# Design review: a minibinder for a CBS domain-containing protein

The target was a CBS domain-containing protein from Methanomicrobia.

Target sequence: MKVKDLPIFDEFIRVHGETTVTEAAKRMVDDGVMDVIVVDAENRILGVVTLFTILEKVLAQGLDPSKVRCQEIVSANFATITKDSDVSQGITKYMAIQLSEGSDIPGLVVVEGKKLIGLLSVGDMLAAVAPRKQYKFSMV

Starting binder sequence: GRPLTIEEFLADPRGFERLADALGDIASAYRYYHRAALDPRTDPTPSELRERLRRETKAIAERLFQ

The predicted pose of the binder on its target:
């Protein structure tokens, strides 16, 4: 099973680097998510902005979120995978990261070169494990 | 002995259950600590909550390999 075979194109939020923190926060509230992926005009990843990023880099610093752009506060604490990788490689990478630095988002950003393709979420990984568990029992 | 790889977990039905539980627990930890950071009654600072989240997700992964 390849990463591209999973619903990686759905249910993630992408914002341009010039998007204000206020607008990104409104998108997060409206879509019920706690993070956004920040890209430039060529859809290359600048980083991620999460609730903790906003709290730590904007609100705790006394800054006006309507005057701060997402590209000014991005976190680089996320990991990537390509769409043509095996899902097991994604799970292995994600679990290995938890043993070390962790990740600011619950998943891996799916890329082609430097360009954003999608998100391999923990939910996608869990779904991949569940069908394999069922399949394993059926074959035994 | 050494920690099991993800490939070894995927080959074992008991490993599947432990891996699924770990992934679910990580997702729940993200949800819990992000919700706590939004609650104005929460005593820990956002930085402390972030550190607790990281500690918890690391512990989940450590238990998976033990």
């Amino acid at each position: 099973m390849k990463v591209k075979d999973l619903p990686i194109f759905d249910e993630f939020i992408r914002v341009h680097g010039e998007t204000t923190v206020t607008e990104a926060a409104k998108r997060m509230v409206d879509d019920g998510v706690m993070d956004v992926i920040v890209v430039d005009a060529e859809n290359r990843i600048l980083g991620v902005v999460t609730l903790f990023t906003i709290l730590e880099k904007v609100l705790a610093q006394g800054l006006d979120p309507s005057k701060v752009r997402c590209q000014e506060i991005v976190s680089a604490n996320f990991a990537t995978i390509t769409k043509d990788s095996d899902v097991s490689q994604g799970i292995t990478k994600y679990m290995a990261i938890q043993l070390s630095e962790g990740s600011d988002i619950p998943g891996l950003v799916v890329v082609e070169g430097k360009k954003l393709i999608g998100l391999l979420s923990v939910g996608d990984m869990l779904a991949a494990v569940a069908p394999r568990k069922q399949y394993k029992f059926s074959m035994v | 002995g050494r920690p099991l790889t993800i490939e070894e977990f995927l080959a074992d039905p008991r490993g599947f259950e432990r891996l699924a539980d770990a992934l679910g627990d990580i997702a729940s930890a993200y949800r819990y600590y992000h919700r706590a950071a939004l609650d104005p009654r929460t005593d820990p600072t956002p930085s402390e909550l972030r550190e607790r989240l990281r500690r918890e997700t690391k512990a989940i992964a450590e238990r998976l390999f033990q």

Every structure here was predicted, and every binding outcome was computed from those models rather than measured.

## 1. A61V

Binder Ala61, in helix 3, rested against target Gln98 and Leu99. With A61V, predicted affinity was neither raised nor lowered, and the starting design remained the baseline. Valine kept both contacts and reached target Met95, suggesting that the site had room for a branched side chain but little need of one.

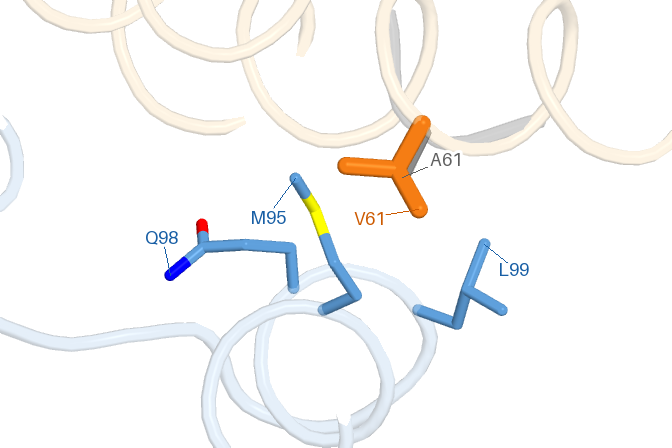
A61V beside target Met95, Gln98 and Leu99, with the old side chain in gray, the new one in orange and target residues in blue. The close-ups each come from a single predicted structure, whose polar contacts are dashed; the description keeps to bonds found in a majority of the models.

## 2. E17Y and A27Y

In binder helix 2, Glu17 only grazed target Lys133, and Ala27 only grazed target Val122. The double tyrosine candidate was predicted to be far less able to bind and was dropped. It could not be placed reliably on the target, so no contacts explained the loss. A rigid ring at position 27 may have crowded the interface, but neither mutation was tested alone.

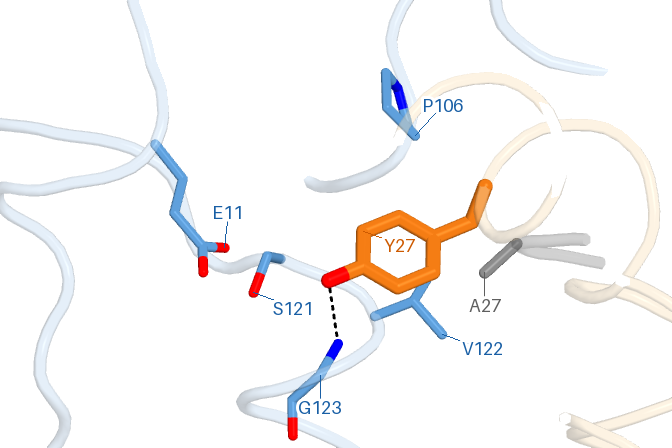
A27Y with target Glu11, Pro106, Ser121, Val122 and Gly123.

## 3. F16Y and K58T

Binder Phe16, in helix 2, lay against target Val129, Arg132 and Lys133, while Lys58 in helix 3 touched target Leu99. With F16Y and K58T, modelled binding was essentially unaffected, and the baseline stood. Tyr16 moved onto target Pro131, and Thr58 hydrogen-bonded to the backbone of target Gln98. Binder Ser47 gained a hydrogen bond to target Glu56 as binder Arg50 lost its salt bridge to target Asp104, so gains and losses may have cancelled.

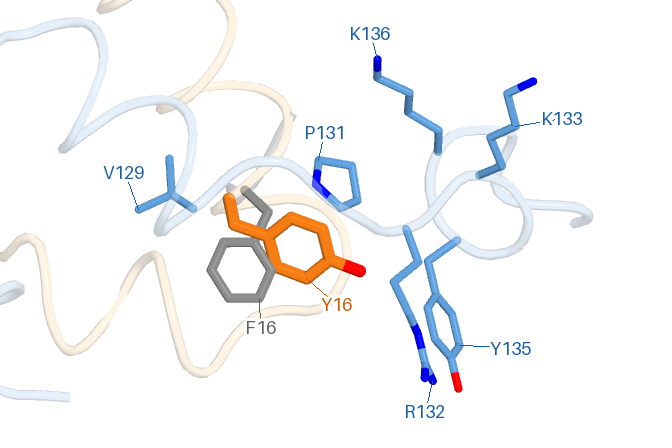
F16Y with target Val129, Pro131, Arg132 and Lys133.

## 4. F16R

This mutation put arginine in place of binder Phe16, whose ring met target Val129, Arg132 and Lys133. Predicted affinity rose greatly, and F16R was carried into the new baseline.

Arg16 stayed against target Val129 and hydrogen-bonded to the backbone of target Ala128 and Val129. These residues end a helix, where exposed carbonyls suit a positively charged donor, so arginine probably capped that helix. Elsewhere, binder Ala27 settled on target Val122, and binder Tyr30 traded its hydrogen bond to the target Ser103 backbone for one to target Asp35, although helix 3 gave up some contacts.

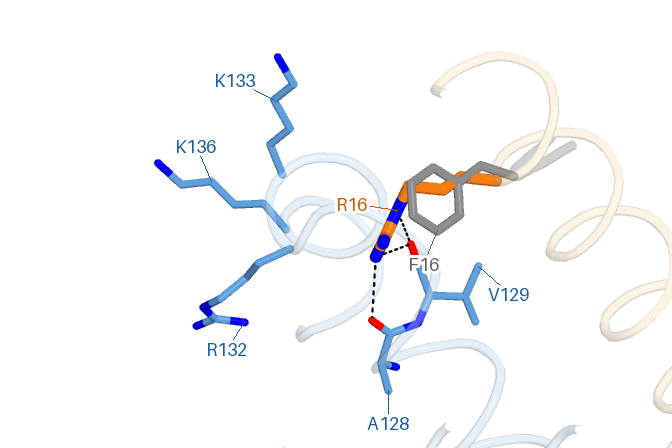
F16R with target Ala128, Val129, Arg132, Lys133 and Lys136.

## 5. L49F and E62H

In binder helix 3, Leu49 brushed target Phe52 and Glu62 leaned on target Leu99. The candidate with L49F and E62H was expected to bind less well and was not kept. Phe49 packed against target Phe52, and His62 touched target Leu99 and hydrogen-bonded to its backbone, while binder Lys58 left target Ser100. These mostly reasonable contacts did not explain the decline or single out either mutation.

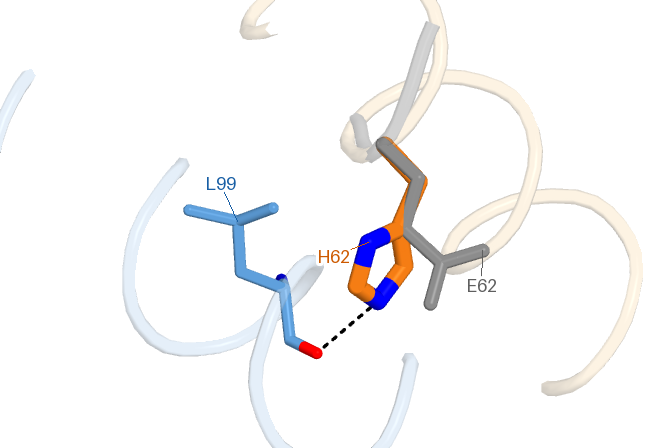
E62H beside target Leu99.

## 6. E7N and R16F

Binder Glu7, in helix 1, hydrogen-bonded to target Ser88, and Arg16 held the backbone of target Ala128 and Val129. With E7N and R16F, computed binding suffered badly, and both were discarded. Asn7 found no lasting partner, Phe16 lay on target Arg132, and binder Leu10 lost target Val129. Undoing F16R probably accounted for much of the loss, since a phenyl ring cannot donate those hydrogen bonds. The share due to E7N remained unknown.

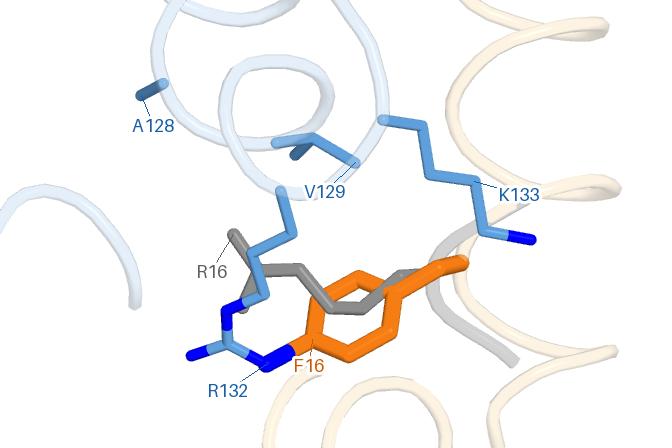
R16F with target Ala128, Val129, Arg132 and Lys133.

## 7. I6K

Binder Ile6, in helix 1, nestled among target Ser88, Ile91 and Thr92. Lysine there sharply lowered predicted affinity, so isoleucine stayed. Lys6 made no consistent contact, and its binder neighbours Glu7 and Leu10 let go of target Ser88 and Val129, respectively. A flexible, charged side chain apparently could not anchor helix 1 on this partly hydrophobic patch.

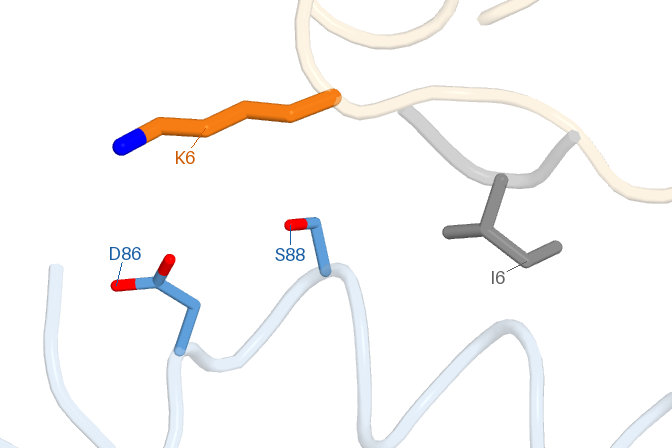
I6K near target Asp86 and Ser88, with the old binder laid onto the new pose.

## 8. L23Y

Binder Leu23, in the middle of helix 2, sat against target Val122, Met125 and Leu126. L23Y was predicted to leave the binder much less able to bind and was rejected. Tyrosine kept those partners, added target Ile91, Tyr94 and Met95, and hydrogen-bonded to the Ile91 backbone. However, binder Ala27 lost its packing on target Val122, as did binder Tyr30 and Arg50 on target Asp104. The larger ring may have wedged the surfaces apart despite its extra contacts.

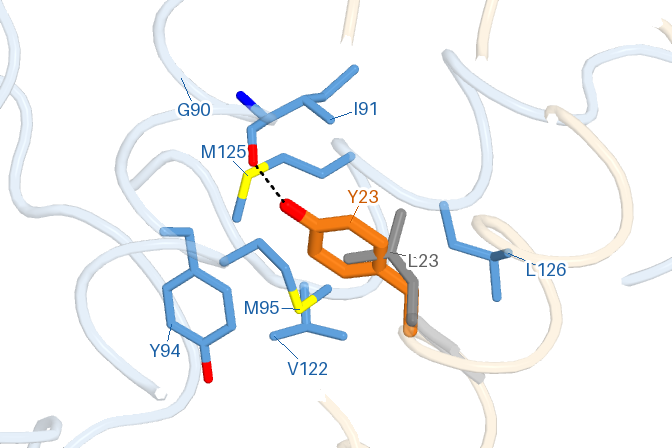
L23Y among target Ile91, Tyr94, Met95, Val122, Met125 and Leu126.

## 9. A20S and T57H

Binder Ala20, in helix 2, skimmed target Leu126 and Val129, while Thr57 in helix 3 hydrogen-bonded to target Gln98 and the Ser103 backbone. With A20S and T57H, modelled binding hardly changed, and neither was retained. Ser20 remained at the margin of contact. His57 packed against target Gln98 and preserved the bond to Ser103, which may have made it an adequate substitute.

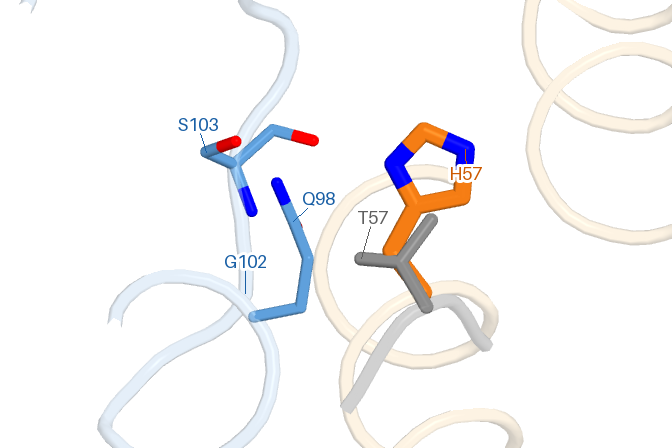
T57H with target Gln98, Gly102 and Ser103.

## 10. G24L and E62Q

Binder Gly24, in helix 2, scarcely reached target Leu126, and Glu62 rested on target Leu99. G24L with E62Q left predicted affinity about level, and the baseline was unchanged. Leu24 made fuller contact with target Leu126, while Gln62 stayed on Leu99. The extra hydrophobic contact seemed to add little and the charge at position 62 seemed dispensable, though opposing effects could not be excluded.

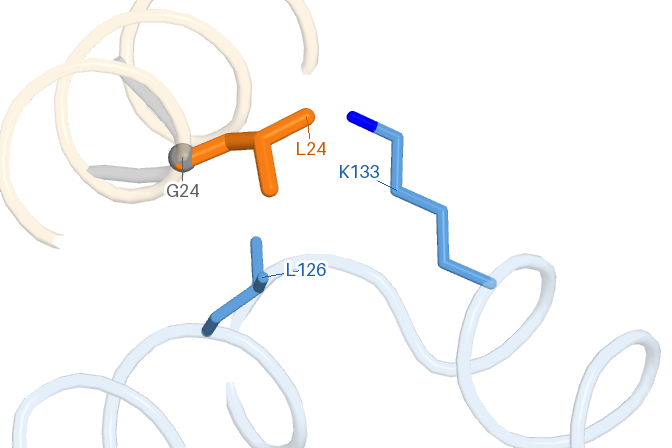
G24L with target Leu126 and Lys133.

## 11. I26Y and Y30E

In binder helix 2, Ile26 touched target Tyr94 and Met95, while Tyr30 lay against target Met34, Asp104, Ile105 and Pro106 and hydrogen-bonded to Asp35. The candidate combining I26Y and Y30E was expected to bind far less well and was set aside. No dependable bound arrangement emerged. Glutamate may have been repelled by target Asp35 and Asp104, or tyrosine may have overfilled position 26, but the two effects could not be separated.

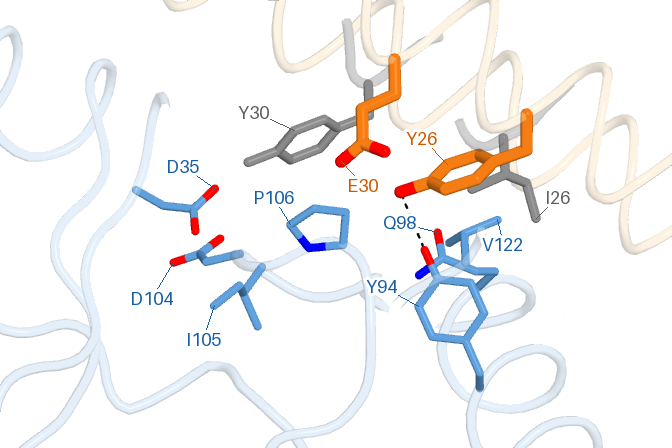
I26Y and Y30E with target Asp35, Tyr94, Gln98, Asp104, Ile105, Pro106 and Val122.

## 12. I6Y

Tyrosine replaced binder Ile6, which had contacted target Ser88, Ile91 and Thr92. Predicted binding suffered heavily, and the baseline kept isoleucine. Tyr6 still touched target Ser88 and Ile91 but missed Thr92, and binder Leu10 came off target Val129. Taken with I6K, this suggested that the site needed a compact aliphatic shape to seat helix 1.

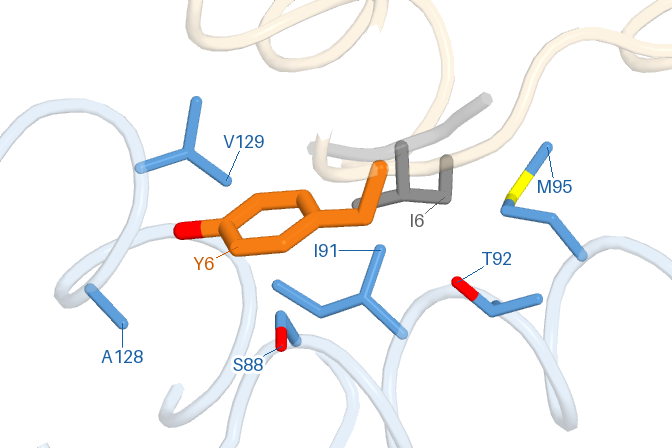
I6Y with target Ser88, Ile91, Thr92, Met95, Ala128 and Val129.

## 13. L10V

Binder Leu10, in helix 1, pressed on target Val129. Shortening it to valine greatly lowered computed affinity, and the mutation was dropped. Val10 held no stable contact, and packing on target Val122 and Asp104 loosened farther along the interface. New hydrogen bonds from binder Arg54 to the backbone of target Gln98 and Ser100 did not compensate. Valine was probably too short to bridge the gap.

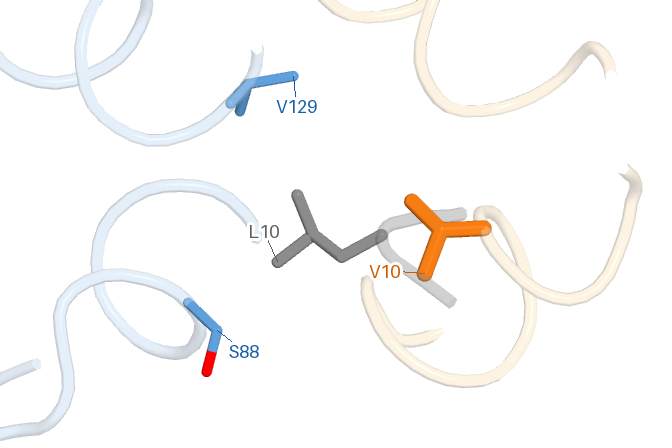
L10V with target Ser88 and Val129.

## 14. A20E

Binder Ala20 made only glancing contact with target Leu126 and Val129. The A20E candidate was predicted to be about as able to bind as the baseline and was not adopted. Glu20 packed against target Ala130 and Lys133, formed a salt bridge with that lysine and hydrogen-bonded to target Tyr135. Such polar pairings may have done little more than replace interactions with water.

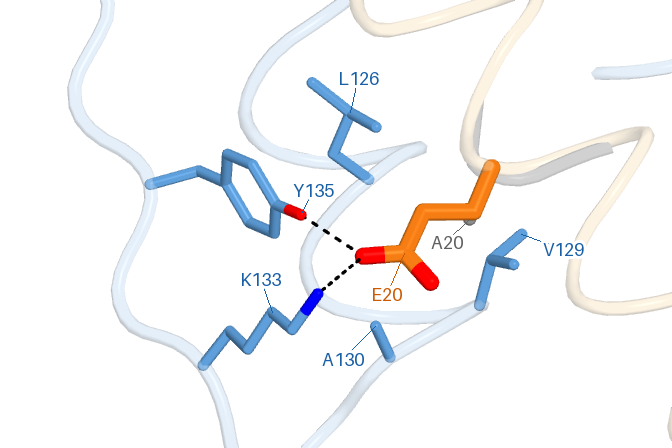
A20E with target Leu126, Val129, Ala130, Lys133 and Tyr135.

## 15. T57S

This mutation removed a methyl group from binder Thr57, which hydrogen-bonded to target Gln98 and the Ser103 backbone. Modelled binding was practically unaffected, so threonine remained. Serine made the same bonds, and binder Lys58 picked up target Leu99. The methyl group evidently contributed little.

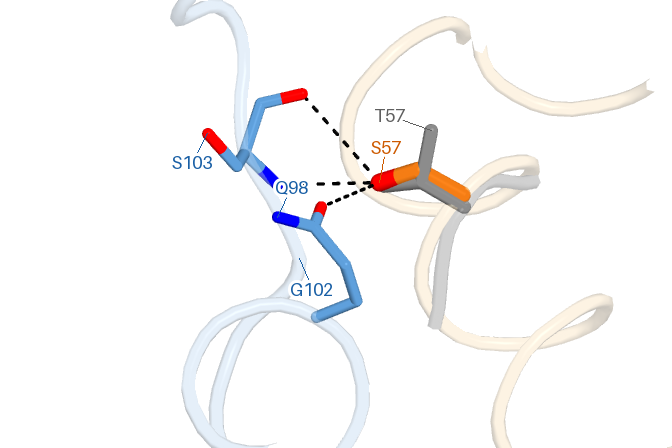
T57S with target Gln98, Gly102 and Ser103.

## 16. A27L and T57N

Binder Ala27 sat on target Val122, and Thr57 was bonded to target Gln98 and the Ser103 backbone. Together, A27L and T57N raised predicted affinity, and this candidate became the baseline.

Leu27 kept the contact with target Val122, while Asn57 retained only the bond to target Ser103. Binder Leu23 now reached target Val129, binder Ile26 reached target Val122, and binder Lys58 hydrogen-bonded to the target Leu99 backbone, though binder Tyr30 lost some packing. Leucine, smaller and more adaptable than the tyrosine tried earlier, may have seated helix 2 more snugly, but the gain could be assigned only to the pair.

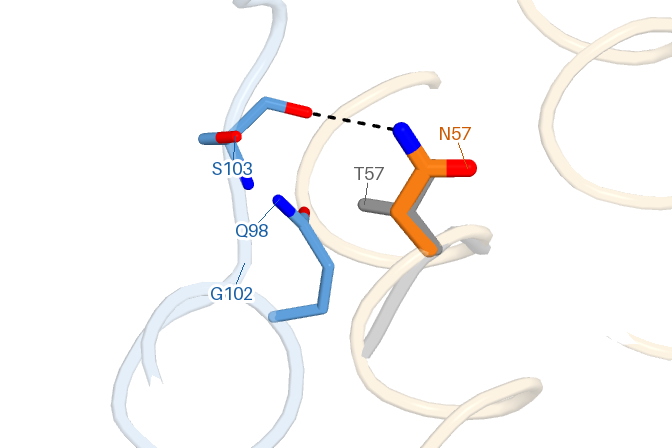
T57N with target Gln98, Gly102 and Ser103.

## 17. E7D and R16H

Binder Glu7 touched and hydrogen-bonded to target Ser88, while Arg16 engaged the backbone of target Ala128 and Val129. E7D with R16H was expected to leave the binder far less able to bind, and neither was kept. Asp7 had no persistent partner, His16 merely brushed target Val129, and binder Leu10 and Leu23 both lost that valine. The shorter side chains probably fell short of their hydrogen-bond partners, though their separate costs were unresolved.

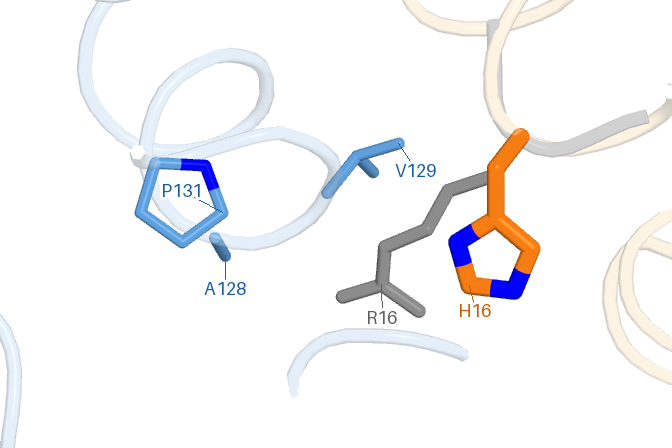
R16H with target Ala128, Val129 and Pro131.

## 18. Y30K

Binder Tyr30 hydrogen-bonded to target Asp35 and rested on target Pro106. With Y30K, predicted binding was much the same, and tyrosine stayed. Lys30 formed a salt bridge with target Asp35, and binder Arg54 gained one with target Asp104. Charge pairing on this acidic patch plausibly made up for the lost ring.

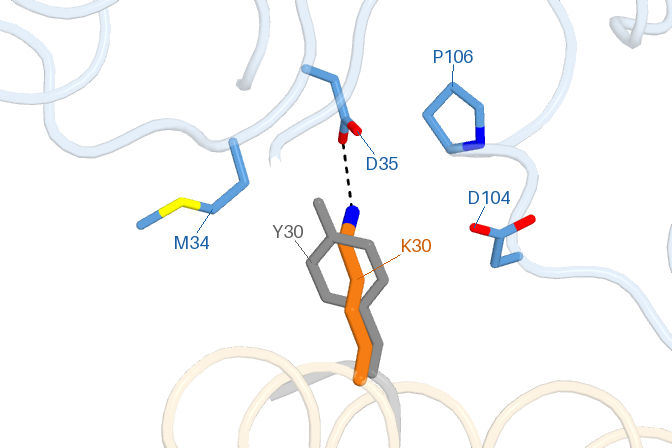
Y30K with target Met34, Asp35, Asp104 and Pro106.

## The resulting design and what the target favored

The best design was candidate 16, carrying F16R, A27L and T57N. It was predicted to bind far better than the starting design, with a confidently modelled interface.

Final binder sequence: GRPLTIEEFLADPRGRERLADALGDILSAYRYYHRAALDPRTDPTPSELRERLRRENKAIAERLFQ

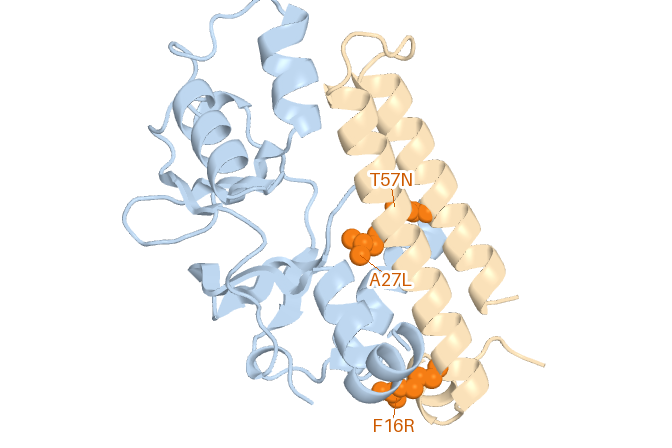
The final complex, with the target in pale blue, the binder in pale orange and the side chains that differ from the start as orange spheres.

The predictions favored closely fitted aliphatic side chains against the target helices bearing Ile91, Met95, Val122 and Val129. Binder Ile6, Leu10 and Leu23 were each sensitive to replacement, and Ile26 and Leu27 completed that surface. At its edge, the clearest single gain came from arginine at binder position 16, a long donor able to reach the backbone of target Ala128 and Val129.

Binder position 30 suited a partner for target Asp35, either tyrosine or lysine. Position 57 accepted several polar residues, all of which bonded to the target Ser103 backbone. Binder His34 and Arg50 lay against target Phe52, with Arg50 also pairing with target Glu56 and Asp104, but neither was varied. Added contacts at binder positions 20, 24 and 61 brought no evident benefit.

The models disfavored lysine or tyrosine at binder position 6, a shorter side chain at 10, tyrosine at 23 and rings in place of Arg16. They also disfavored E17Y with A27Y, I26Y with Y30E and, less strongly, L49F with E62H, although those warnings applied only to the pairs.